# Designing a minibinder against a bacterial DUF1203 protein

The target is a bacterial DUF1203 domain-containing protein.

Target sequence: MMRLAVRGIPTPDADQLRRGGPDANGQAALRRRAEGQGNPCRHCLDLIAEGDDKLVLSYRPFASPQPYAETGPVFLHAAGCERYDADALPAWFGFMTQALVRGYDAHDWIVYETGRVVVGRELEAACRSILENEAVAYVHIRSKFNCFQCRVERG

Starting binder sequence: QSELERVIERVVRENPNASLERQARLVLEYQSPEEIAEGLKSPRLQAKRDNPVVRKFFRYAQVGLSFQ

The two are predicted to dock like this:
């Protein structure tokens, strides 16, 4: 079975945002108190605890601007955390009722035949299936609202 | 005792040294996220919200209703 490489956003990106640097829209991140349980951090890929501070910001999960380089809202722990880096998705991903997955090529363009909507329990298998396509360099997992969750590569 | 409670007890009993994260993955082999969310409504599991294993399932089931 193909090994996966699952990582949160790069620590330098998270750190500059925590220091009040500009997000993808040129704005400082908003600080908010996390309410409820649905506050995933994109750096550590864990859930921000209710009552802790979160940052709300616009993030572009691509190296450069280009036609497929969409931006959108993500949360981060306002206090620091450790970047997620593992060969499996966090367990809470299995609880997602719908997730968008799609592959990107080495030039960051969408490989259109790879796009699909799956349930969280099927996410790892879907990522492996998409990564078997040699045109695919990486996979994005996104929420049903198209919010970026994480990048998945071959391990 | 609900089906979810029986599954949680089985997974913990059969995997006592597994991390809470690993135990959560194992419960998902028996029940879907929808079944888990429904099972967490039981008064017995609601009374156990402070138990670390049960609390993790309350956290994770709620993420499935996320606005993310």
């Amino acid at each position: 079975m193909m090994r996966l490489a699952v990582r949160g956003i790069p620590t330098p990106d998270a750190d500059q945002l925590r220091r009040g640097g500009p997000d993808a829209n040129g704005q400082a991140a908003l600080r908010r108190r996390a309410e409820g349980q649905g506050n995933p951090c994109r750096h550590c890929l864990d859930l921000i605890a209710e009552g802790d501070d979160k940052l709300v910001l616009s993030y572009r999960p691509f190296a450069s601007p280009q036609p497929y380089a969409e931006t959108g809202p993500v949360f981060l722990h306002a206090a620091g955390c450790e970047r997620y880096d593992a060969d499996a998705l966090p367990a809470w991903f299995g609880f997602m009722t719908q997730a968008l997955v799609r592959g990107y090529d080495a030039h960051d363009w969408i490989v259109y035949e790879t796009g699909r909507v799956v349930v969280g329990r099927e996410l790892e298998a879907a990522c492996r299936s998409i990564l078997e396509n040699e045109a695919v360099a990486y996979v994005h997992i996104r929420s049903k609202f198209n919010c970026f969750q994480c990048r998945v590569e071959r391990g | 005792q609900s089906e979810l409670e029986r599954v949680i007890e089985r997974v913990v009993r059969e995997n006592p040294n597994a991390s809470l994260e690993r135990q959560a993955r194992l419960v998902l082999e028996y029940q879907s996220p929808e079944e888990i969310a429904e099972g967490l409504k039981s008064p017995r599991l609601q009374a156990k919200r402070d138990n670390p294993v049960v609390r993790k399932f309350f956290r994770y089931a709620q993420v499935g209703l996320s606005f993310q």

All structures and binding outcomes here are computed predictions, not measurements.

## L65E

Does L65E make the binder bind the target better?

Prediction: Yes, binding goes up relative to the starting design.

The binder's loop residue L65 has no stable partner. Glutamate packs against and hydrogen-bonds to target T97, while its backbone bonds to target K144, suggesting that this spot suits a polar residue. This variant becomes the incumbent, the design on which further mutations are made.

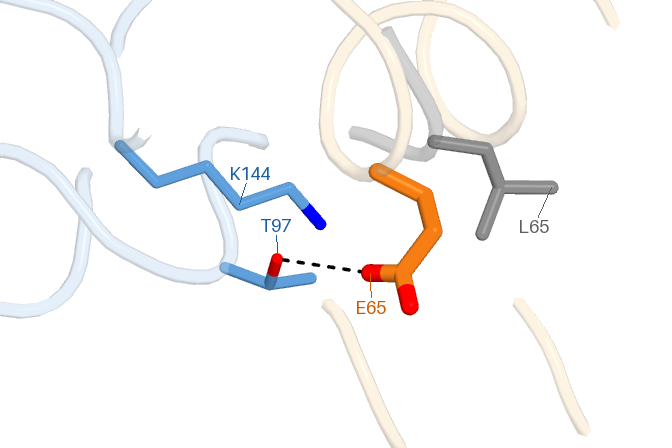
L65E beside target T97 and K144, with the old side chain gray, the new one orange and target residues blue. In every panel, a dashed line is a polar contact in that particular model; a bond that most other predictions lack is treated as absent in the text.

## S32D/R59L

Does the S32D/R59L variant outperform the incumbent at binding?

Prediction: No, it underperforms, and the incumbent stays.

Aspartate at loop position 32 rests against target R121, which serine only grazes. In helix 5, leucine keeps arginine's packing against target Q37 and L47 but loses the hydrogen bonds to both. That loss may explain the result, though neither mutation is tested alone.

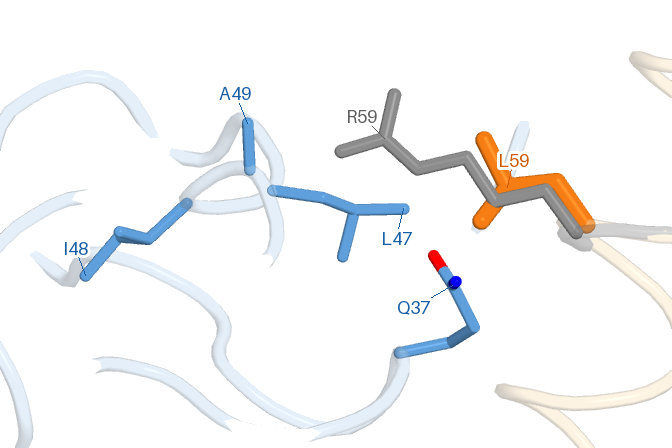
R59L with target Q37, L47, I48 and A49.

## Y60K/Q68N

Can Y60K/Q68N be regarded as beneficial for engaging the target?

Prediction: No, it is highly detrimental, and both mutations are dropped.

In the incumbent, Y60 in helix 5 lies against target L47, A91, W92 and F95, while the binder's terminal Q68 meets target R42, F75, F145 and Q149. The variant cannot be placed reliably on the target. Putting charged lysine on a hydrophobic patch is a plausible cause, but Q68N may contribute.

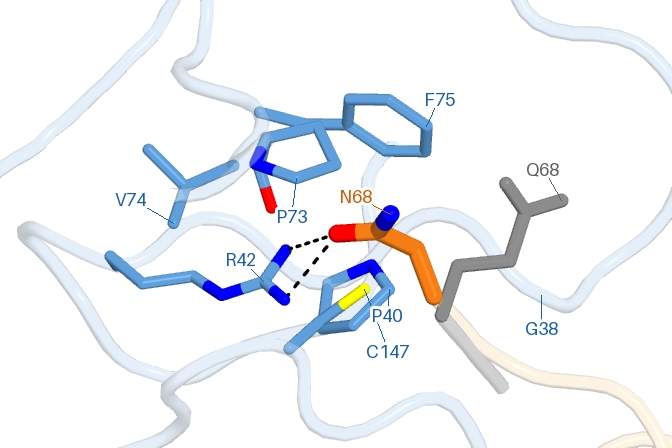
Q68N with target residues including G38, P40, R42 and F75.

## E21I

Is binding better after E21I, or not?

Prediction: It is worse, so the binder keeps E21.

From helix 2, glutamate touches target A91 and hydrogen-bonds to its backbone. Isoleucine's side chain cannot form that bond and only brushes target D46, so the binder probably loses a polar anchor.

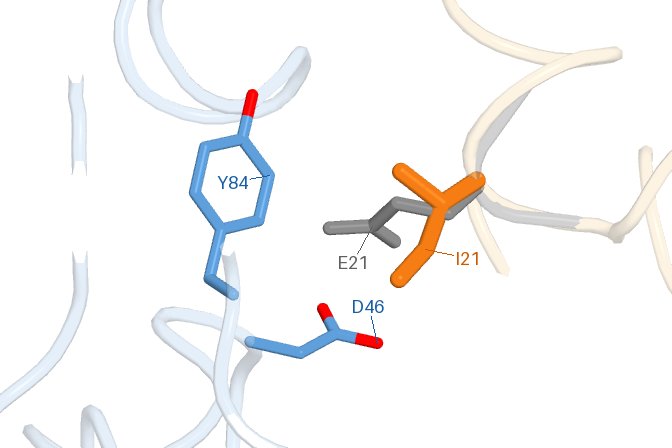
E21I near target D46 and Y84, with the old binder laid onto the new pose.

## Y60F

Is complex formation favoured or disfavoured by Y60F?

Prediction: Disfavoured, and tyrosine stays.

Phenylalanine covers the same target residues, L47, A91, W92 and F95, although binder R25 loses its salt bridge to target E124. Tyrosine's hydroxyl appears to matter, but the local contacts here do not show why.

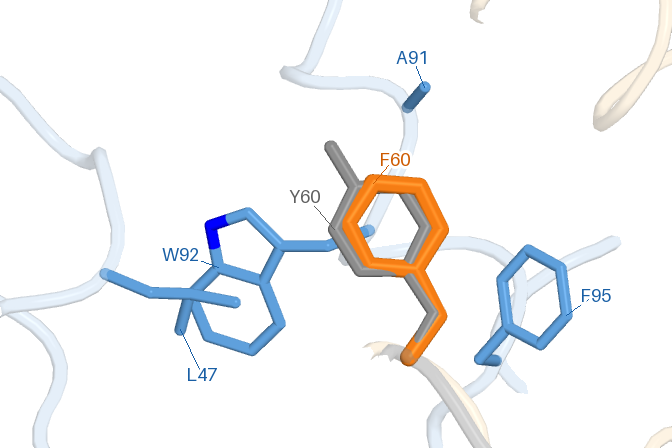
Y60F with target L47, A91, W92 and F95.

## R59P/Y60R

Is the R59P/Y60R variant expected to bind the target more strongly?

Prediction: No, it appears to bind far more weakly and is set aside.

The original residues hydrogen-bond to target Q37 and L47 and cover the patch around target W92; the variant yields no dependable complex. Proline may distort helix 5, arginine may suit the hydrophobic patch poorly, or both.

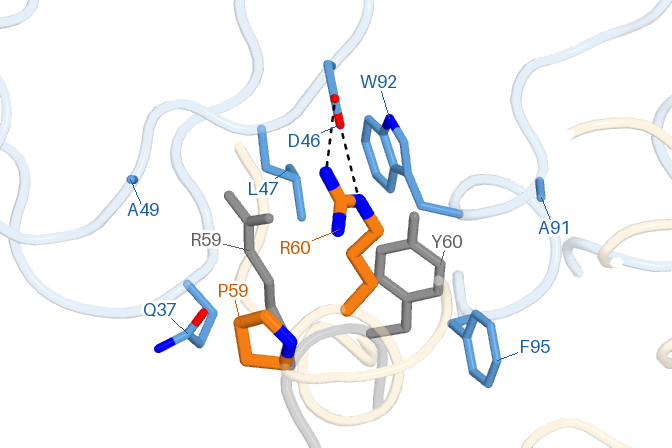
R59P/Y60R with target residues including Q37, L47, W92 and F95.

## R25L

Does R25L make the binder bind the target better?

Prediction: No, it binds worse, and arginine stays.

In helix 2, arginine hydrogen-bonds to the backbone of target L89 and forms a salt bridge with target E124. Leucine preserves only the packing against target A91, which apparently cannot make up for those polar links.

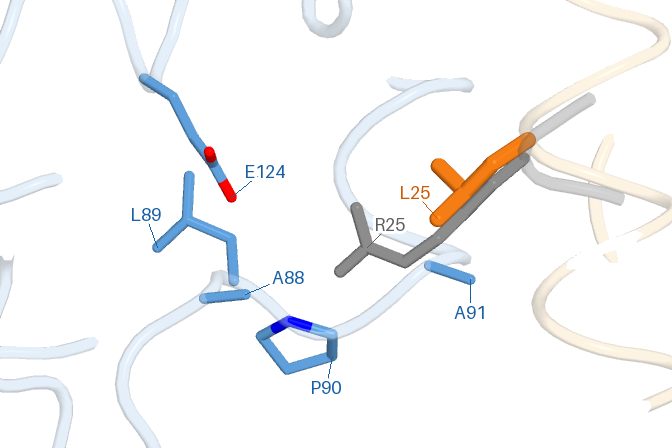
R25L with target A88, L89, P90, A91 and E124.

## P33S/F67V

Does the P33S/F67V variant outperform the incumbent at binding?

Prediction: Yes, it outperforms and becomes the incumbent, retaining L65E.

In helix 3, serine keeps proline's contact with target F95 and adds a hydrogen bond to the backbone of target G94. In the tail, valine keeps phenylalanine's contacts with target W92, M96 and S143, trades Q149 for P40, and bonds to S143 through its own backbone.

Elsewhere, binder E34 gains a salt bridge to target R121, while binder R25 loses its links to target L89 and E124. The new hydrogen bonds may help, but neither mutation can take sole credit.

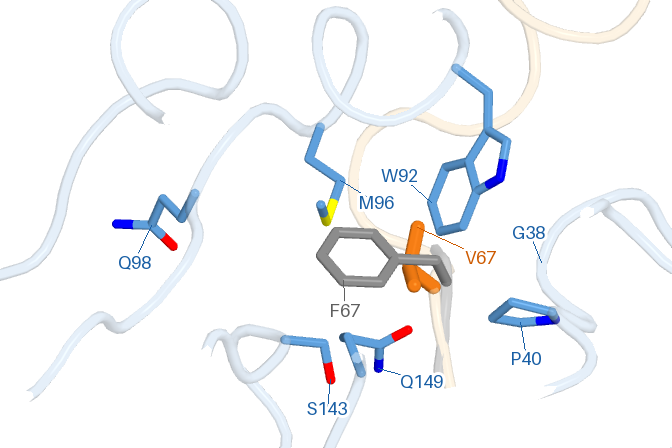
F67V with target residues including P40, W92, M96, S143 and Q149.

## I36S

Can I36S be regarded as beneficial for engaging the target?

Prediction: No, it is severely detrimental, and isoleucine stays.

Binder I36, in helix 3, presses against target F95. With serine, no trustworthy binding arrangement emerges. A small polar side chain probably removes hydrophobic cover from that ring and may also loosen the binder's own fold.

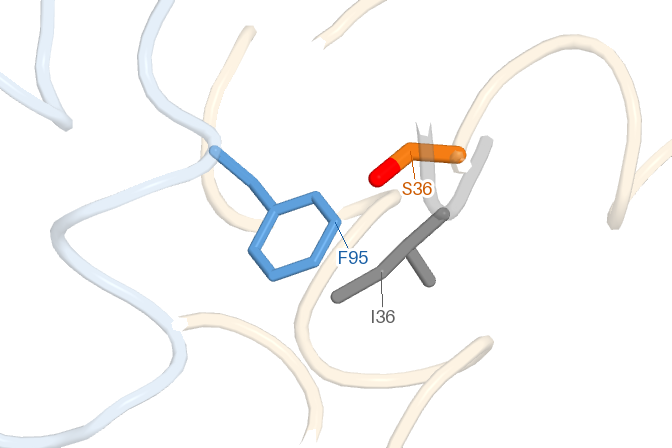
I36S beside target F95, with the variant laid onto the earlier design's pose.

## E65Q

Is binding better after E65Q, or not?

Prediction: It is worse, so the incumbent stands.

The incumbent's E65 rests against target T97, whereas glutamine makes a backbone hydrogen bond to target K144. Binder S33 also loses its bond to target G94. Since the two side chains are similar in size, the result suggests that negative charge helps near the target's lysine.

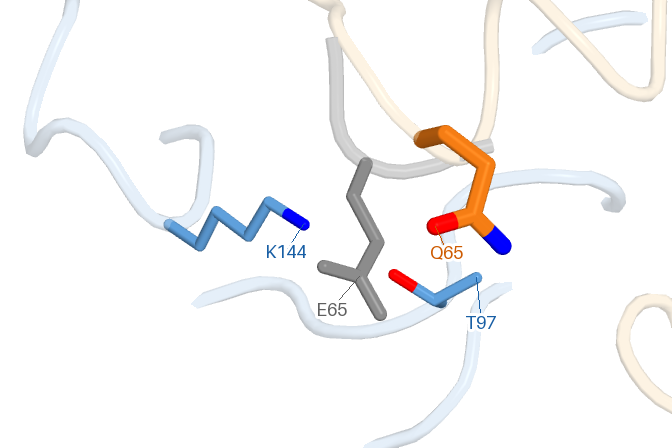
E65Q with target T97 and K144.

## A24F/G64L

Is complex formation favoured or disfavoured by A24F/G64L?

Prediction: Strongly disfavoured, and neither mutation is kept.

Binder A24, in helix 2, only skims target A91, while the binder's loop residue G64 bonds backbone to backbone with target T97. The variant's placement is uncertain. Leucine may prevent a loop shape that glycine allows, or phenylalanine may crowd helix 2; the pair cannot separate these explanations.

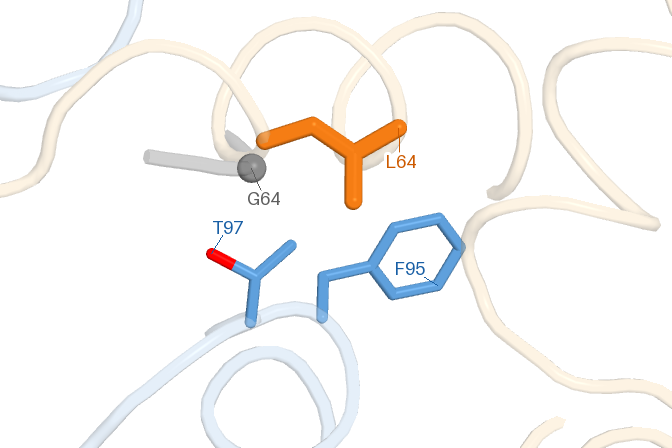
G64L with target F95 and T97.

## A24L

Is the A24L variant expected to bind the target more strongly?

Prediction: Yes, it appears to, and A24L joins the incumbent.

Like alanine, leucine hardly reaches target A91, so direct contact does not explain the gain. Elsewhere, binder Y60 gains a hydrogen bond to target D46, while binder E21 and R59 lose packing against target P90 and Q37, respectively. Leucine may act indirectly by supporting the binder's helices.

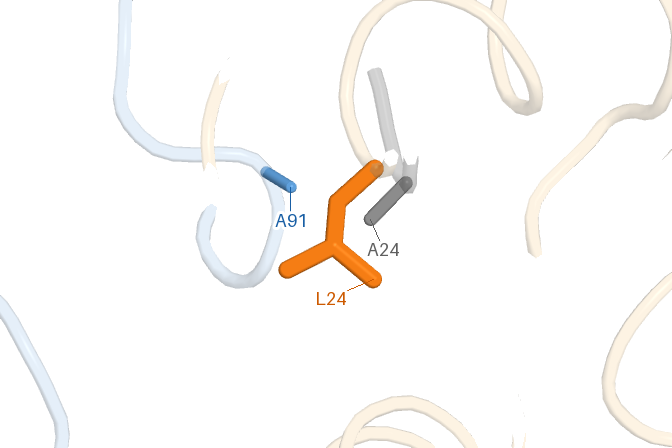
A24L beside target A91.

## L24G

Does L24G make the binder bind the target better?

Prediction: No, it binds far worse, and leucine stays.

Contact with target A91 remains marginal, but binder E21 and R25 lose links to target Y84, and binder S33 loses its bond to target G94. Glycine tends to destabilize helices, and the order of leucine over alanine over glycine fits a structural role.

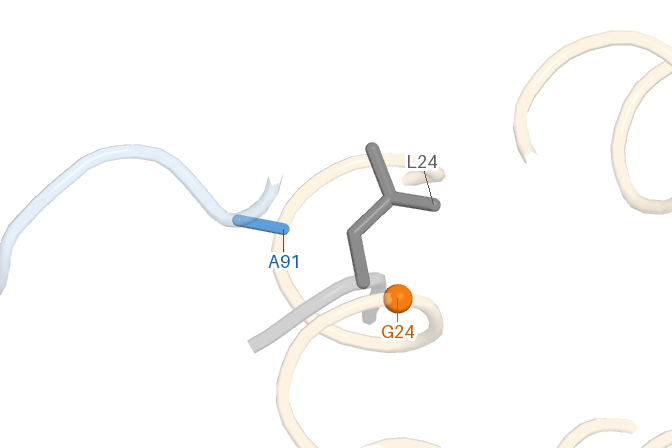
L24G beside target A91.

## E21D/R59Q

Does the E21D/R59Q variant outperform the incumbent at binding?

Prediction: No, it underperforms by a wide margin and is dropped.

The shorter aspartate keeps the bond to the backbone of target A91 but packs against target P90 and A91 instead of Y84. Binder R25 also lets go of target Y84 and A88. Position 59 makes only glancing contacts before and after. Disengagement from Y84 may matter, but R59Q cannot be excluded.

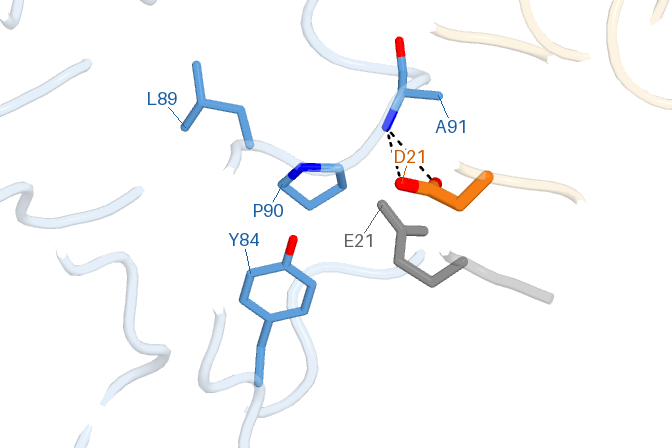
E21D with target Y84, L89, P90 and A91.

## E21W

Can E21W be regarded as beneficial for engaging the target?

Prediction: No, it is detrimental, and glutamate stays.

Tryptophan hydrogen-bonds to target Y84 and spreads across Y84, A86 and A88, while binder R25 loses its own bond to Y84. Like isoleucine, it gives up the negative charge and the bond to target A91, and broader packing apparently does not compensate.

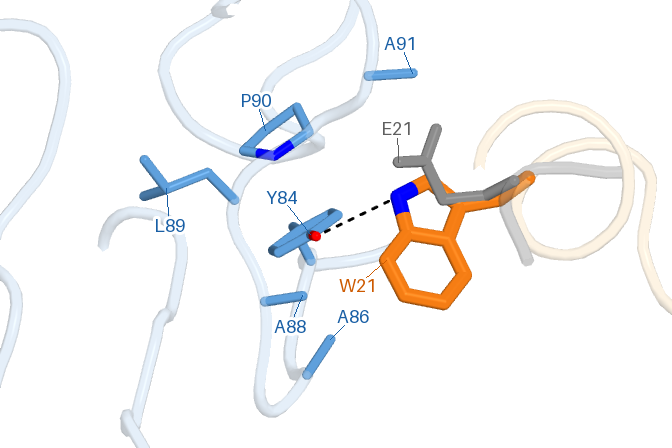
E21W with target residues including Y84, A86, A88 and A91.

## Y60V/E65W

Is binding better after Y60V/E65W, or not?

Prediction: It is much worse, so the incumbent stands.

Binder Y60 covers the hydrophobic patch and bonds to target D46, while binder E65 touches target T97 and now forms a salt bridge with target K144. The variant has no reliable docked structure. Losing both the ring at 60 and the charge at 65 is probably costly, in unknown proportions.

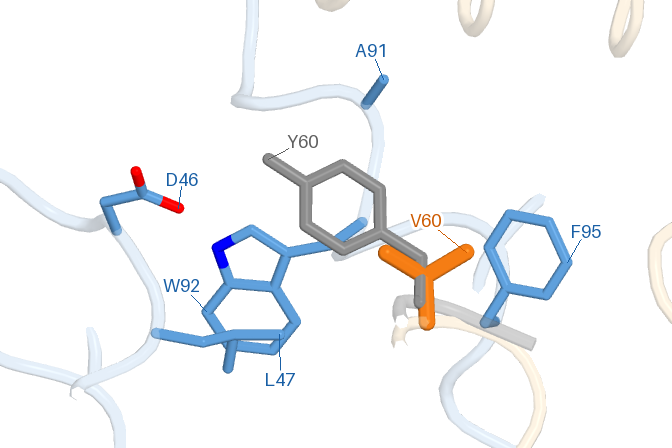
Y60V with target D46, L47, A91, W92 and F95.

## S33L

Is complex formation favoured or disfavoured by S33L?

Prediction: Disfavoured, and serine stays.

Leucine lies against target G94, F95 and R121 but lacks serine's hydrogen bond to the G94 backbone. Proline lacks it too, which suggests that a small hydrogen-bond donor suits this spot better than nonpolar bulk.

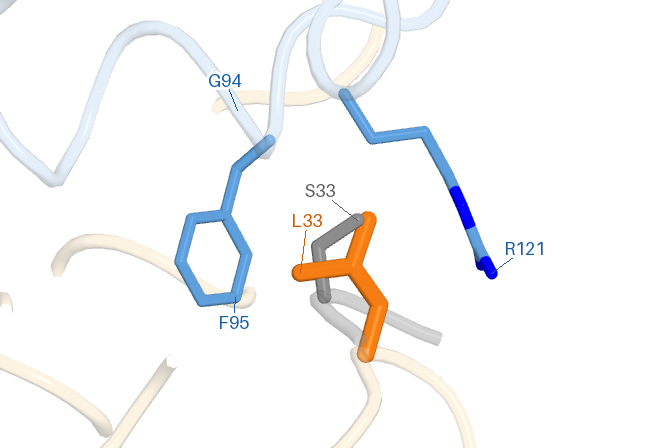
S33L with target G94, F95 and R121.

## What the target wants from a binder

The best design carries A24L/P33S/L65E/F67V and is predicted to bind far better than the start, with a confidently modelled interface.

Final binder sequence: QSELERVIERVVRENPNASLERQLRLVLEYQSSEEIAEGLKSPRLQAKRDNPVVRKFFRYAQVGESVQ

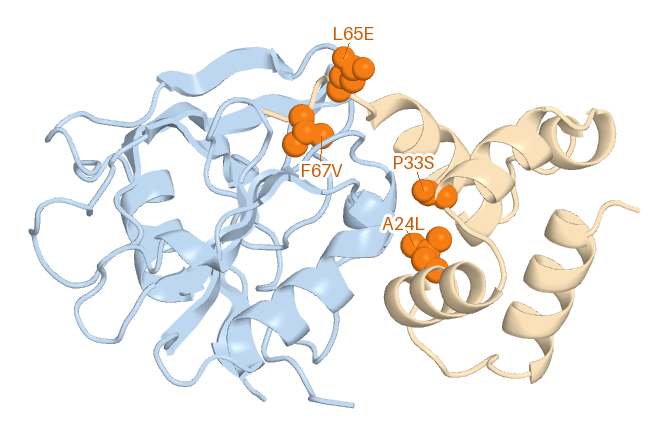
The final complex, with the target pale blue, the binder pale orange and side chains that differ from the start as orange spheres.

The predictions favour hydrophobic cover for target L47, A91, W92 and F95, supplied by binder L28, I36, F57, Y60 and V63. Of these, only 36 and 60 are varied: isoleucine is strongly preferred to serine, and tyrosine even to phenylalanine.

Around that patch, they favour specific polar side chains on the binder: E21 for the backbone of target A91, R25 for target Y84, S33 for the backbone of target G94, and acidic E65 near target K144. Leucine at 24 seems to support the fold. Binder G64 and V67 supply backbone hydrogen bonds, though both positions are tested only in paired mutations.

The predictions argue against glycine at 24, neutralizing 65, and trading polar side chains at 21, 25 or 33 for hydrophobic ones. Every variant lacking an aromatic ring at 60 is also predicted to bind far worse, although each carries a second mutation.